# Side-chain changes in a nanobody against a PIN domain protein

The target was a bacterial PIN domain-containing protein.

Target sequence: MQYLLDTHTFLWFVNDSDEIPEQLFNLLESDVDLLLSIASLWEIAIKVNIGKLILPKLYTNFISEQTQLNDIEILPISLEHLNLISTLPPYHKDPFDRLIIAQSLVENLIVISKDSAFDDYNITRLGQLSS

Starting nanobody, numbered sequentially along the chain: EVQLVESGGGLVQPGRSLTLSCAASGFTSNIFSAGWYRQAPGKQRELVAAIMGSMTDYADSVKGRFTISRDNAKNSIYLQMNSLRPEDTALYYCAASNGDDIFATYWGQGTQVTVSS

Predicted structure:
Amino acid sequence: MQYLLDTHTFLWFVNDSDEIPEQLFNLLESDVDLLLSIASLWEIAIKVNIGKLILPKLYTNFISEQTQLNDIEILPISLEHLNLISTLPPYHKDPFDRLIIAQSLVENLIVISKDSAFDDYNITRLGQLSS
Amino acid sequence: EVQLVESGGGLVQPGRSLTLSCAASGFTSNIFSAGWYRQAPGKQRELVAAIMGSMTDYADSVKGRFTISRDNAKNSIYLQMNSLRPEDTALYYCAASNGDDIFATYWGQGTQVTVSS
């Protein structure tokens, strides 16, 4: 099973945050395949630069260490992803989320996110293990 | 309303210690990340210490002398400042984000630390 983490989920996961339910956290620590979009890396860099996120180490050290420690693969942007964005309905306006949605659809990935706005698209989202 | 309030500043002699406190109110979750910044007159604001989860880091100028910590029960961040030097004189600011909105960093008004004979 391949899972695409959204930006918040990545940051919560690598910091053992209580925002991730225990059952979901155990899934993410198992032998599943975890992916993180390069769009999320871009979003994090912007938020650090404009003072909306405080990191306790240099950005590149934080990203490389946390992706290696947690066996997270970085998913690059392809022209096919961008092509899909050009026709993606405007239910959601955040450009980083729109790219994550497009990547999920093109690559047939399960998105790990608490953001139910993703449900307006025909993607598989896992935000909690029980409802 | 979300507020960060710093306290513990003052006038101290070189070589002495101070503890700065930062109390967060109105947060709906635990503090996710936080930092102490300082700005001396005529200088740019600089990050002094940061904490995220169990990870901490410090500016080279304060390593070994300053320690950042937090108390989740009190939603508070602390800066223990030992072996203070005149160069540490600055207005010290706390900044922190809430766990449920990690890209919403809030700032305090600052507390003055003056190290002088």
């Amino acid at each position: 099973m391949q899972y695409l983490l959204d930006t918040h989920t990545f940051l919560w996961f690598v910091n053992d945050s209580d925002e991730i339910p225990e059952q979901l956290f155990n899934l993410l620590e198992s032998d599943v395949d975890l992916l993180l979009s390069i769009a999320s890396l871009w979003e994090i860099a912007i938020k650090v630069n404009i003072g909306k996120l405080i990191l306790p180490k240099l950005y590149t050290n934080f990203i490389s260490e946390q992706t290696q420690l947690n066996d997270i693969e970085i998913l690059p942007i392809s022209l096919e992803h961008l092509n899909l964005i050009s026709t993606l309905p405007p239910y959601h306006k955040d450009p980083f989320d729109r790219l994550i949605i497009a990547q999920s659809l093109v690559e047939n990935l399960i998105v790990i996110s608490k953001d139910s706005a993703f449900d307006d698209y025909n993607i598989t989202r896992l935000g909690q293990l029980s409802s | 309303e979300v507020q960060l309030v710093e306290s513990g500043g003052g006038l101290v002699q070189p070589g002495r210690s101070l503890t700065l406190s930062c109390a967060a109110s109105g947060f709906t979750s635990n503090i996710f990340s936080a930092g102490w910044y300082r700005q001396a007159p005529g200088k740019q604001r600089e990050l002094v210490a940061a904490i995220m989860g169990s990870m901490t880091d410090y500016a080279d100028s304060v390593k070994g002398r300053f320690t950042i910590s937090r108390d989740n029960a009190k939603n508070s961040i602390y800066l223990q400042m030992n072996s203070l030097r005149p160069e540490d004189t600055a207005l010290y600011y706390c900044a922190a984000s809430n766990g449920d909105d990690i890209f919403a960093t809030y700032w305090g008004q600052g507390t003055q630390v003056t190290v002088s004979s």

All structures and outcomes described here came from computation, and none was measured in an experiment.

## CDR1 and CDR2

The first round combined S to R at position 33, in CDR1, with G to E at position 53, in CDR2, and the modelled interface deteriorated sharply. Binder S33 had rested against target I54 and hydrogen-bonded to its backbone, while binder G53 had only grazed target N15. The variant could not be placed reliably on the target. Two long, charged side chains may have been hard to accommodate, but their effects could not be separated.

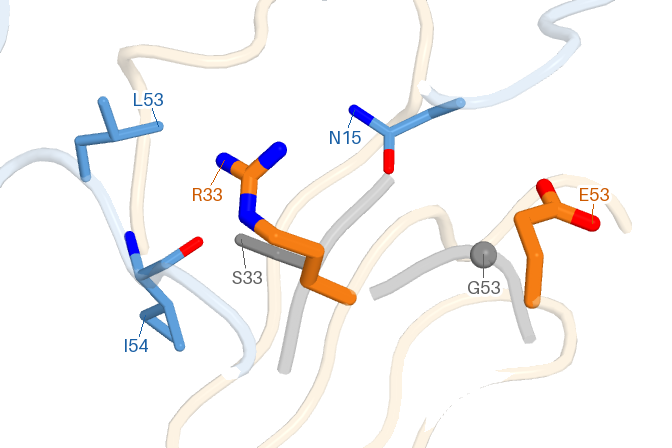
S to R at position 33 and G to E at position 53, with old side chains gray, new ones orange, and target N15, L53 and I54 blue. Here and below, any dashes link polar atoms that lie close in one sampled model; the discussion ignores those that don't recur across predictions.

## Position 103 in CDR3 and position 57 in CDR2

F to D at position 103, also made on the starting design, came out far behind in the prediction. The phenylalanine ring had lain against target T7, H8, L11, E43, K47 and L53. Aspartate kept only K47, forming a salt bridge with it, and binder A50 lost contact with target P56. One charge pair was apparently a poor exchange for a broad nonpolar surface.

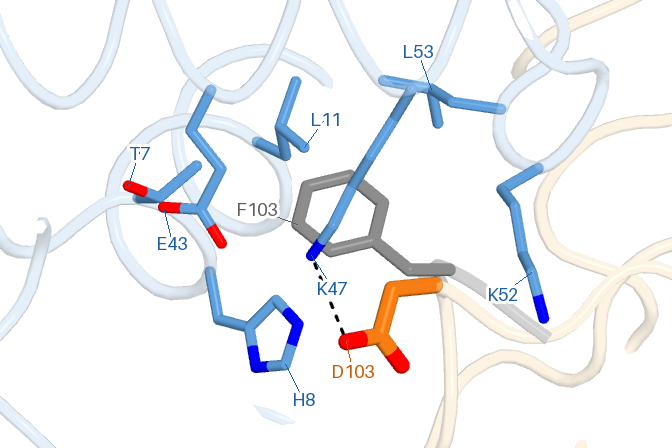
F to D at position 103, among target T7, H8, L11, E43, K47 and L53.

With D to G at position 57, the modelled interface improved, and this variant became the best design so far. The aspartate had packed against target P56, which glycine hardly reached, so added contact did not explain the gain. Removing a carboxylate from beside a nonpolar proline ring may have spared the cost of stripping water from a charge.

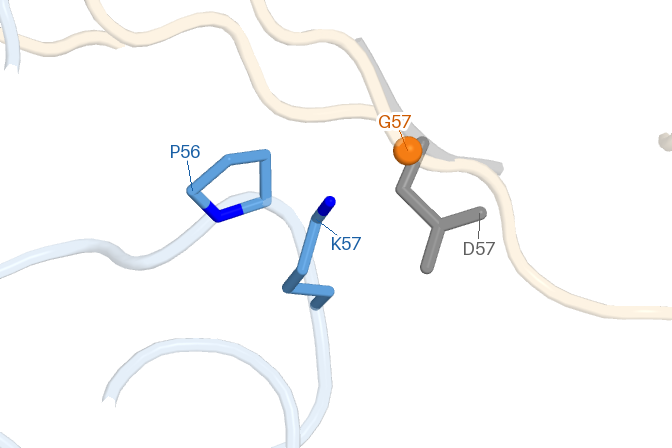
D to G at binder position 57, near target P56 and K57.

The next round, F to E at position 103, was expected to reduce affinity greatly and was dropped. Glutamate, longer than aspartate, reached target H8 as well as forming the salt bridge with K47. However, it lacked the ring's contacts with target L11 and L53 and brought its negative charge close to target E43. Repulsion may have contributed, but lost hydrophobic packing was the likelier explanation common to both acids.

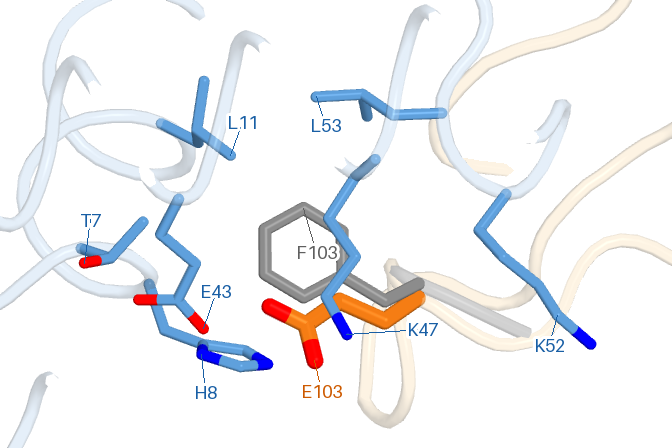
F to E at position 103, with target H8, L11, E43, K47 and L53.

## Along CDR3

D to S at position 100 and T to V at position 105 together came out ahead in the prediction, and both were carried forward. Binder residue 100 only brushed target E19, before and after. Valine has roughly threonine's shape without the hydroxyl, and it kept the packing against target K52 while giving up a hydrogen bond to that residue's backbone. Binder F103 also exchanged contact with target E43 for K52. Neither mutation could be credited alone.

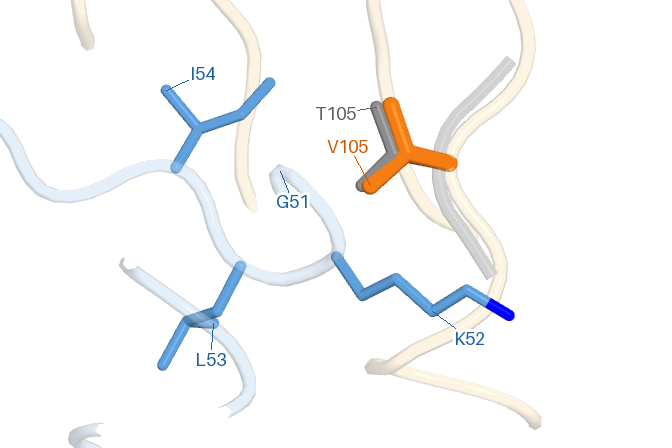
T to V at position 105, beside target G51, K52, L53 and I54.

I to V at position 102 left the modelled interface essentially unchanged, so isoleucine stayed. It had touched target H8 and L11, whereas valine touched H8 and W12, and binder F103 regained target E43. Either branched hydrophobic side chain seemed able to sit on this face of the target helix.

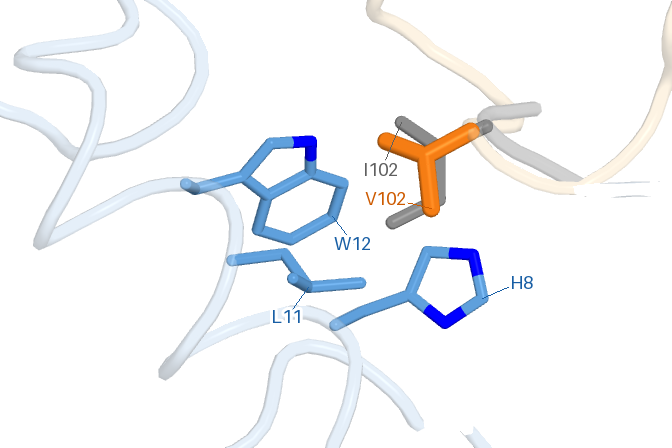
I to V at position 102, with target H8, L11 and W12.

Pairing S to D at position 100 with V to I at position 105 came out level in the prediction, and the pair was not kept. The restored aspartate lay at the fringe of target W12 and E19. Isoleucine held on to target K52 and extended to I54, so the pair added contact without any evident net benefit.

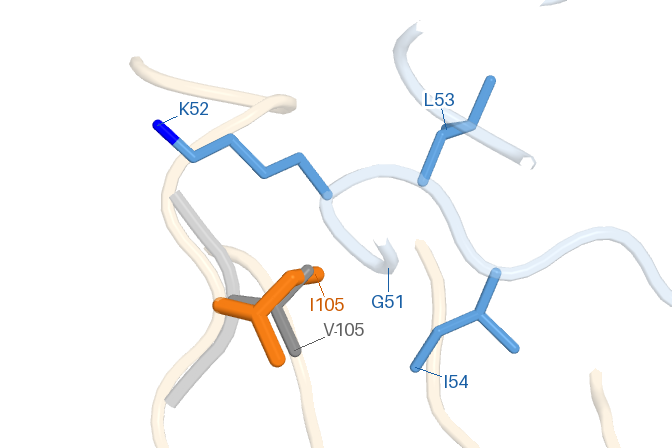
V to I at position 105, alongside target G51 through I54.

After A to T at position 95 and F to M at position 103, the modelled interface deteriorated badly, and both were discarded. Binder residue 95 scarcely met target I54 in either form. Methionine retained target K47 and L53 but lost T7, H8, L11 and K52, while binder M52 lost target L53. This suggested that a flexible hydrophobic chain could not replace the flat ring, although the mutation at 95 may have shared the blame.

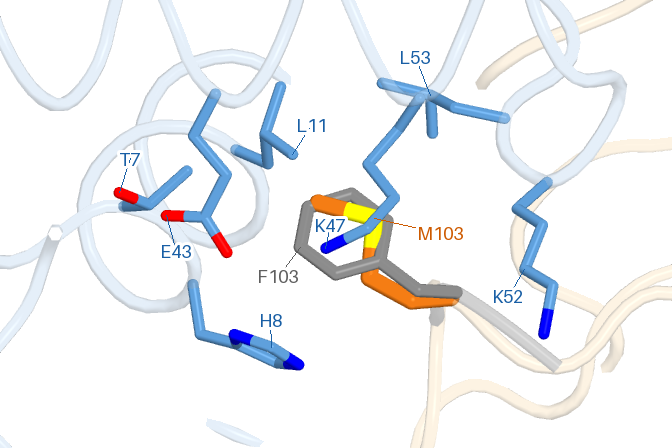
F to M at position 103, among target T7, H8, L11, K47, K52 and L53.

## Around the target's first helix and its I54 loop

A to M at position 50, in CDR2, was expected to reduce affinity by a wide margin, and alanine was retained. Alanine had touched only target P56, while methionine spread over I54, L55 and P56. Elsewhere, binder V105 gained target I54, but binder M52 and F103 lost target L53 and K52, respectively. The larger side chain may have wedged against the loop and disturbed the fit of other residues.

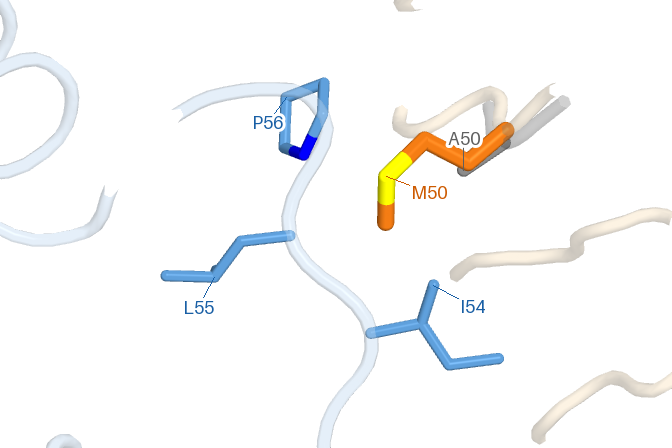
A to M at position 50, next to target I54, L55 and P56.

F to H at position 32, made with G to L at position 53, came out behind in the prediction and was set aside. Binder F32 had covered target L11, W12 and N15. The more polar histidine hydrogen-bonded to N15 but let go of both hydrophobic residues, while the new leucine lay against target N15 and D16. Among other shifts, the backbone of binder I102 gained a hydrogen bond to target H8. The new bonds apparently did not repay the lost packing, though either mutation could have been responsible.

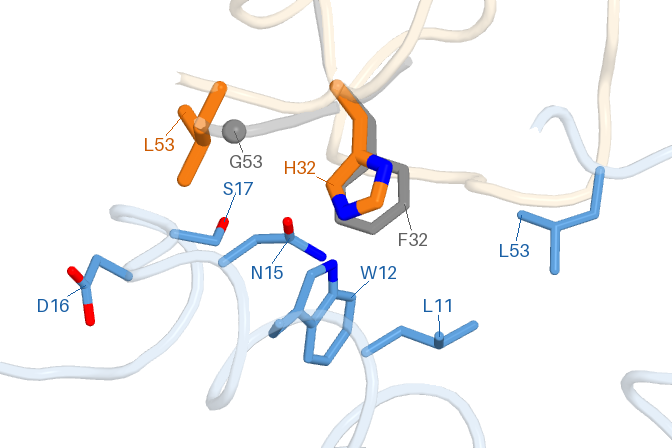
F to H at position 32 and G to L at position 53, with target L11, W12, N15 and D16.

Predicted affinity held steady with S to A at position 100, and serine remained. Both side chains made only glancing contact with target E19, so the hydroxyl seemed to contribute little at this edge of the interface.

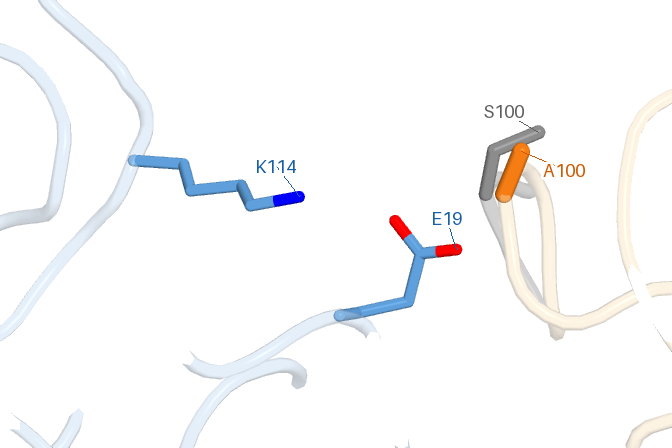
S to A at position 100, with target E19 and K114.

The following round joined S to Y at position 33 with G to I at position 99, and it fell far behind in the prediction. Binder S33 by then only skimmed target L53 and I54, whereas tyrosine pressed on both and hydrogen-bonded to the backbone of target K52. In CDR3, isoleucine preserved glycine's backbone hydrogen bond to target W12 and added contact with E19. Binder framework residues Y37 and L47 also met target I54, suggesting that the added bulk had shifted the nanobody. Neither mutation was kept.

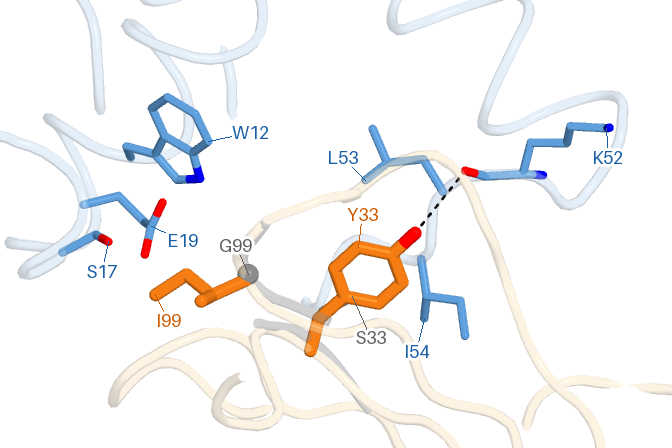
G to I at position 99 and S to Y at position 33, with target W12, E19, K52, L53 and I54.

With S to F at position 29 and A to E at position 96, the modelled interface deteriorated, leaving the best design so far in place. In CDR1, serine had hydrogen-bonded to target E19, and phenylalanine found no lasting partner. Binder residue 96, in CDR3, stayed at the margin of target I54. The lost bond or an awkwardly placed new charge could each have accounted for the result.

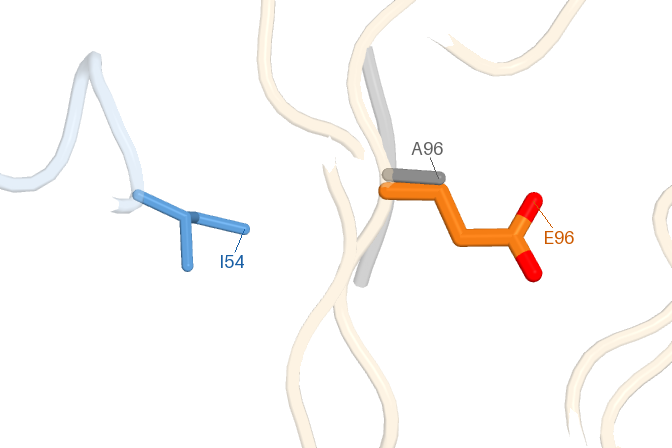
A to E at position 96, near target I54.

## Across the three CDRs

M to F at position 52, in CDR2, was expected to enhance affinity and entered the best design so far. Methionine had contacted target N15, L53, L55, P56 and F62, and phenylalanine kept all but L53 while adding V14. Hydrogen bonds appeared between the backbone of binder F32 and target N15, and between binder S33 and the backbone of target I54. Binder M55 reached target Q66, although binder A50 and F103 lost target P56 and K52, respectively. The rigid ring probably fitted this largely hydrophobic patch better and helped seat CDR1.

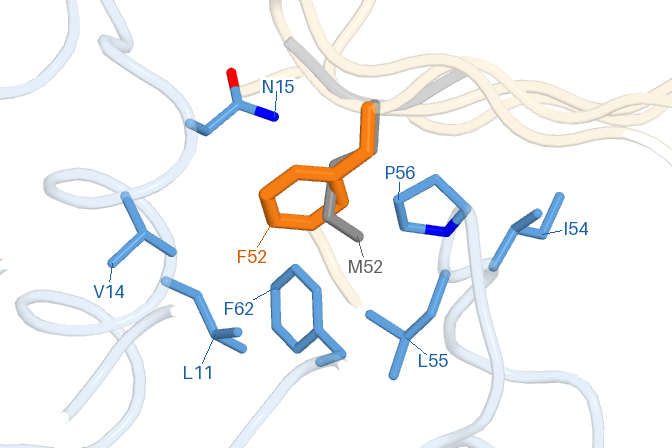
M to F at position 52, among target V14, N15, L55, P56 and F62.

A to G at position 104, in CDR3, made no appreciable difference to the modelled interface and was not adopted. Alanine had just reached target K52, glycine made no consistent contact, and binder F103 picked up that lysine. The methyl group appeared dispensable.

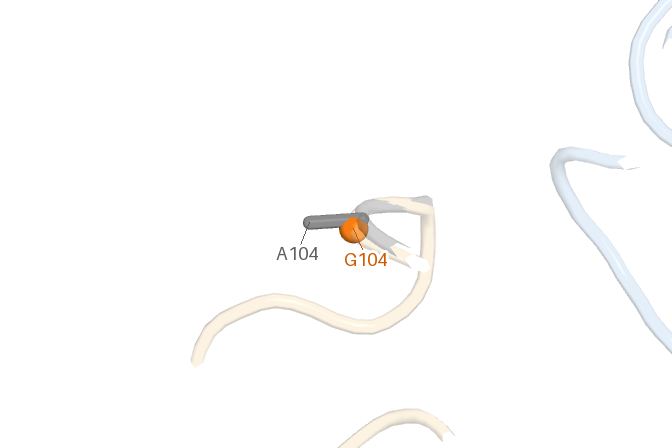
A to G at position 104, with no target residue near enough to be drawn.

F to Q at position 32 came out far behind in the prediction, so phenylalanine stayed. Its packing against target L11, W12 and N15 and its backbone hydrogen bond to N15 gave way to faint contacts with N15 and S17. Binder N30 and S33 also lost their hydrogen bonds to target D18 and I54, and CDR3 contacts rearranged. As histidine had hinted, a polar side chain seemed ill suited to covering the target's leucine and tryptophan.

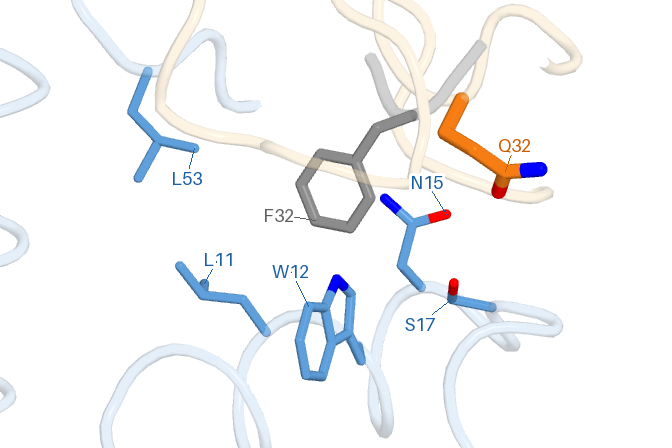
F to Q at position 32, with target L11, W12, N15 and S17.

## The interface as a whole

The best design overall came out far ahead of the start in the prediction, with a confidently modelled interface. It carried M to F at position 52, D to G at position 57, D to S at position 100 and T to V at position 105.

Final sequence: EVQLVESGGGLVQPGRSLTLSCAASGFTSNIFSAGWYRQAPGKQRELVAAIFGSMTGYADSVKGRFTISRDNAKNSIYLQMNSLRPEDTALYYCAASNGSDIFAVYWGQGTQVTVSS

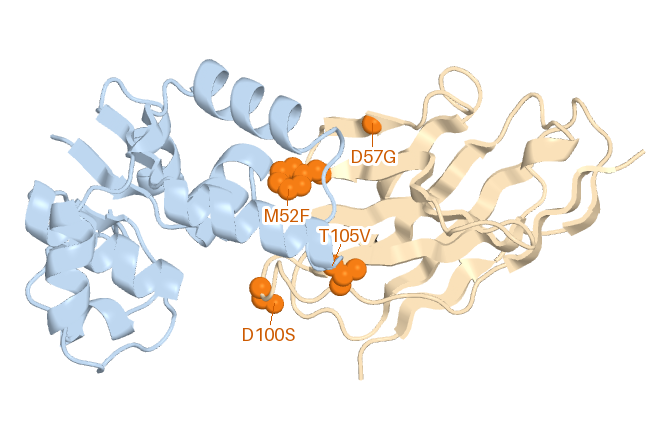
The final complex, with the target pale blue, the binder pale orange and the side chains that differ from the start as orange spheres.

The predictions favored a binder built around three aromatic rings: F32 on target L11, W12 and N15; F52 on target V14, N15, L55, P56 and F62; and F103 on target H8, L11, K47 and L53. Binder M55 extended the packing, and isoleucine or valine appeared acceptable at 102 and 105. Binder N30, S33 and the backbone of G99 supplied hydrogen bonds. Glycine was preferred to aspartate at 57, while 100 and 104 tolerated swaps between small residues.

The predictions disfavored acids at 103, glutamine at 32 and methionine at 50. Larger side chains at 33, 53 and 99 also fared poorly, though only in paired mutations. Overall, they favored keeping rings on the target's hydrophobic patches and small residues around them, even when an alternative offered a new salt bridge, a hydrogen bond or more contact.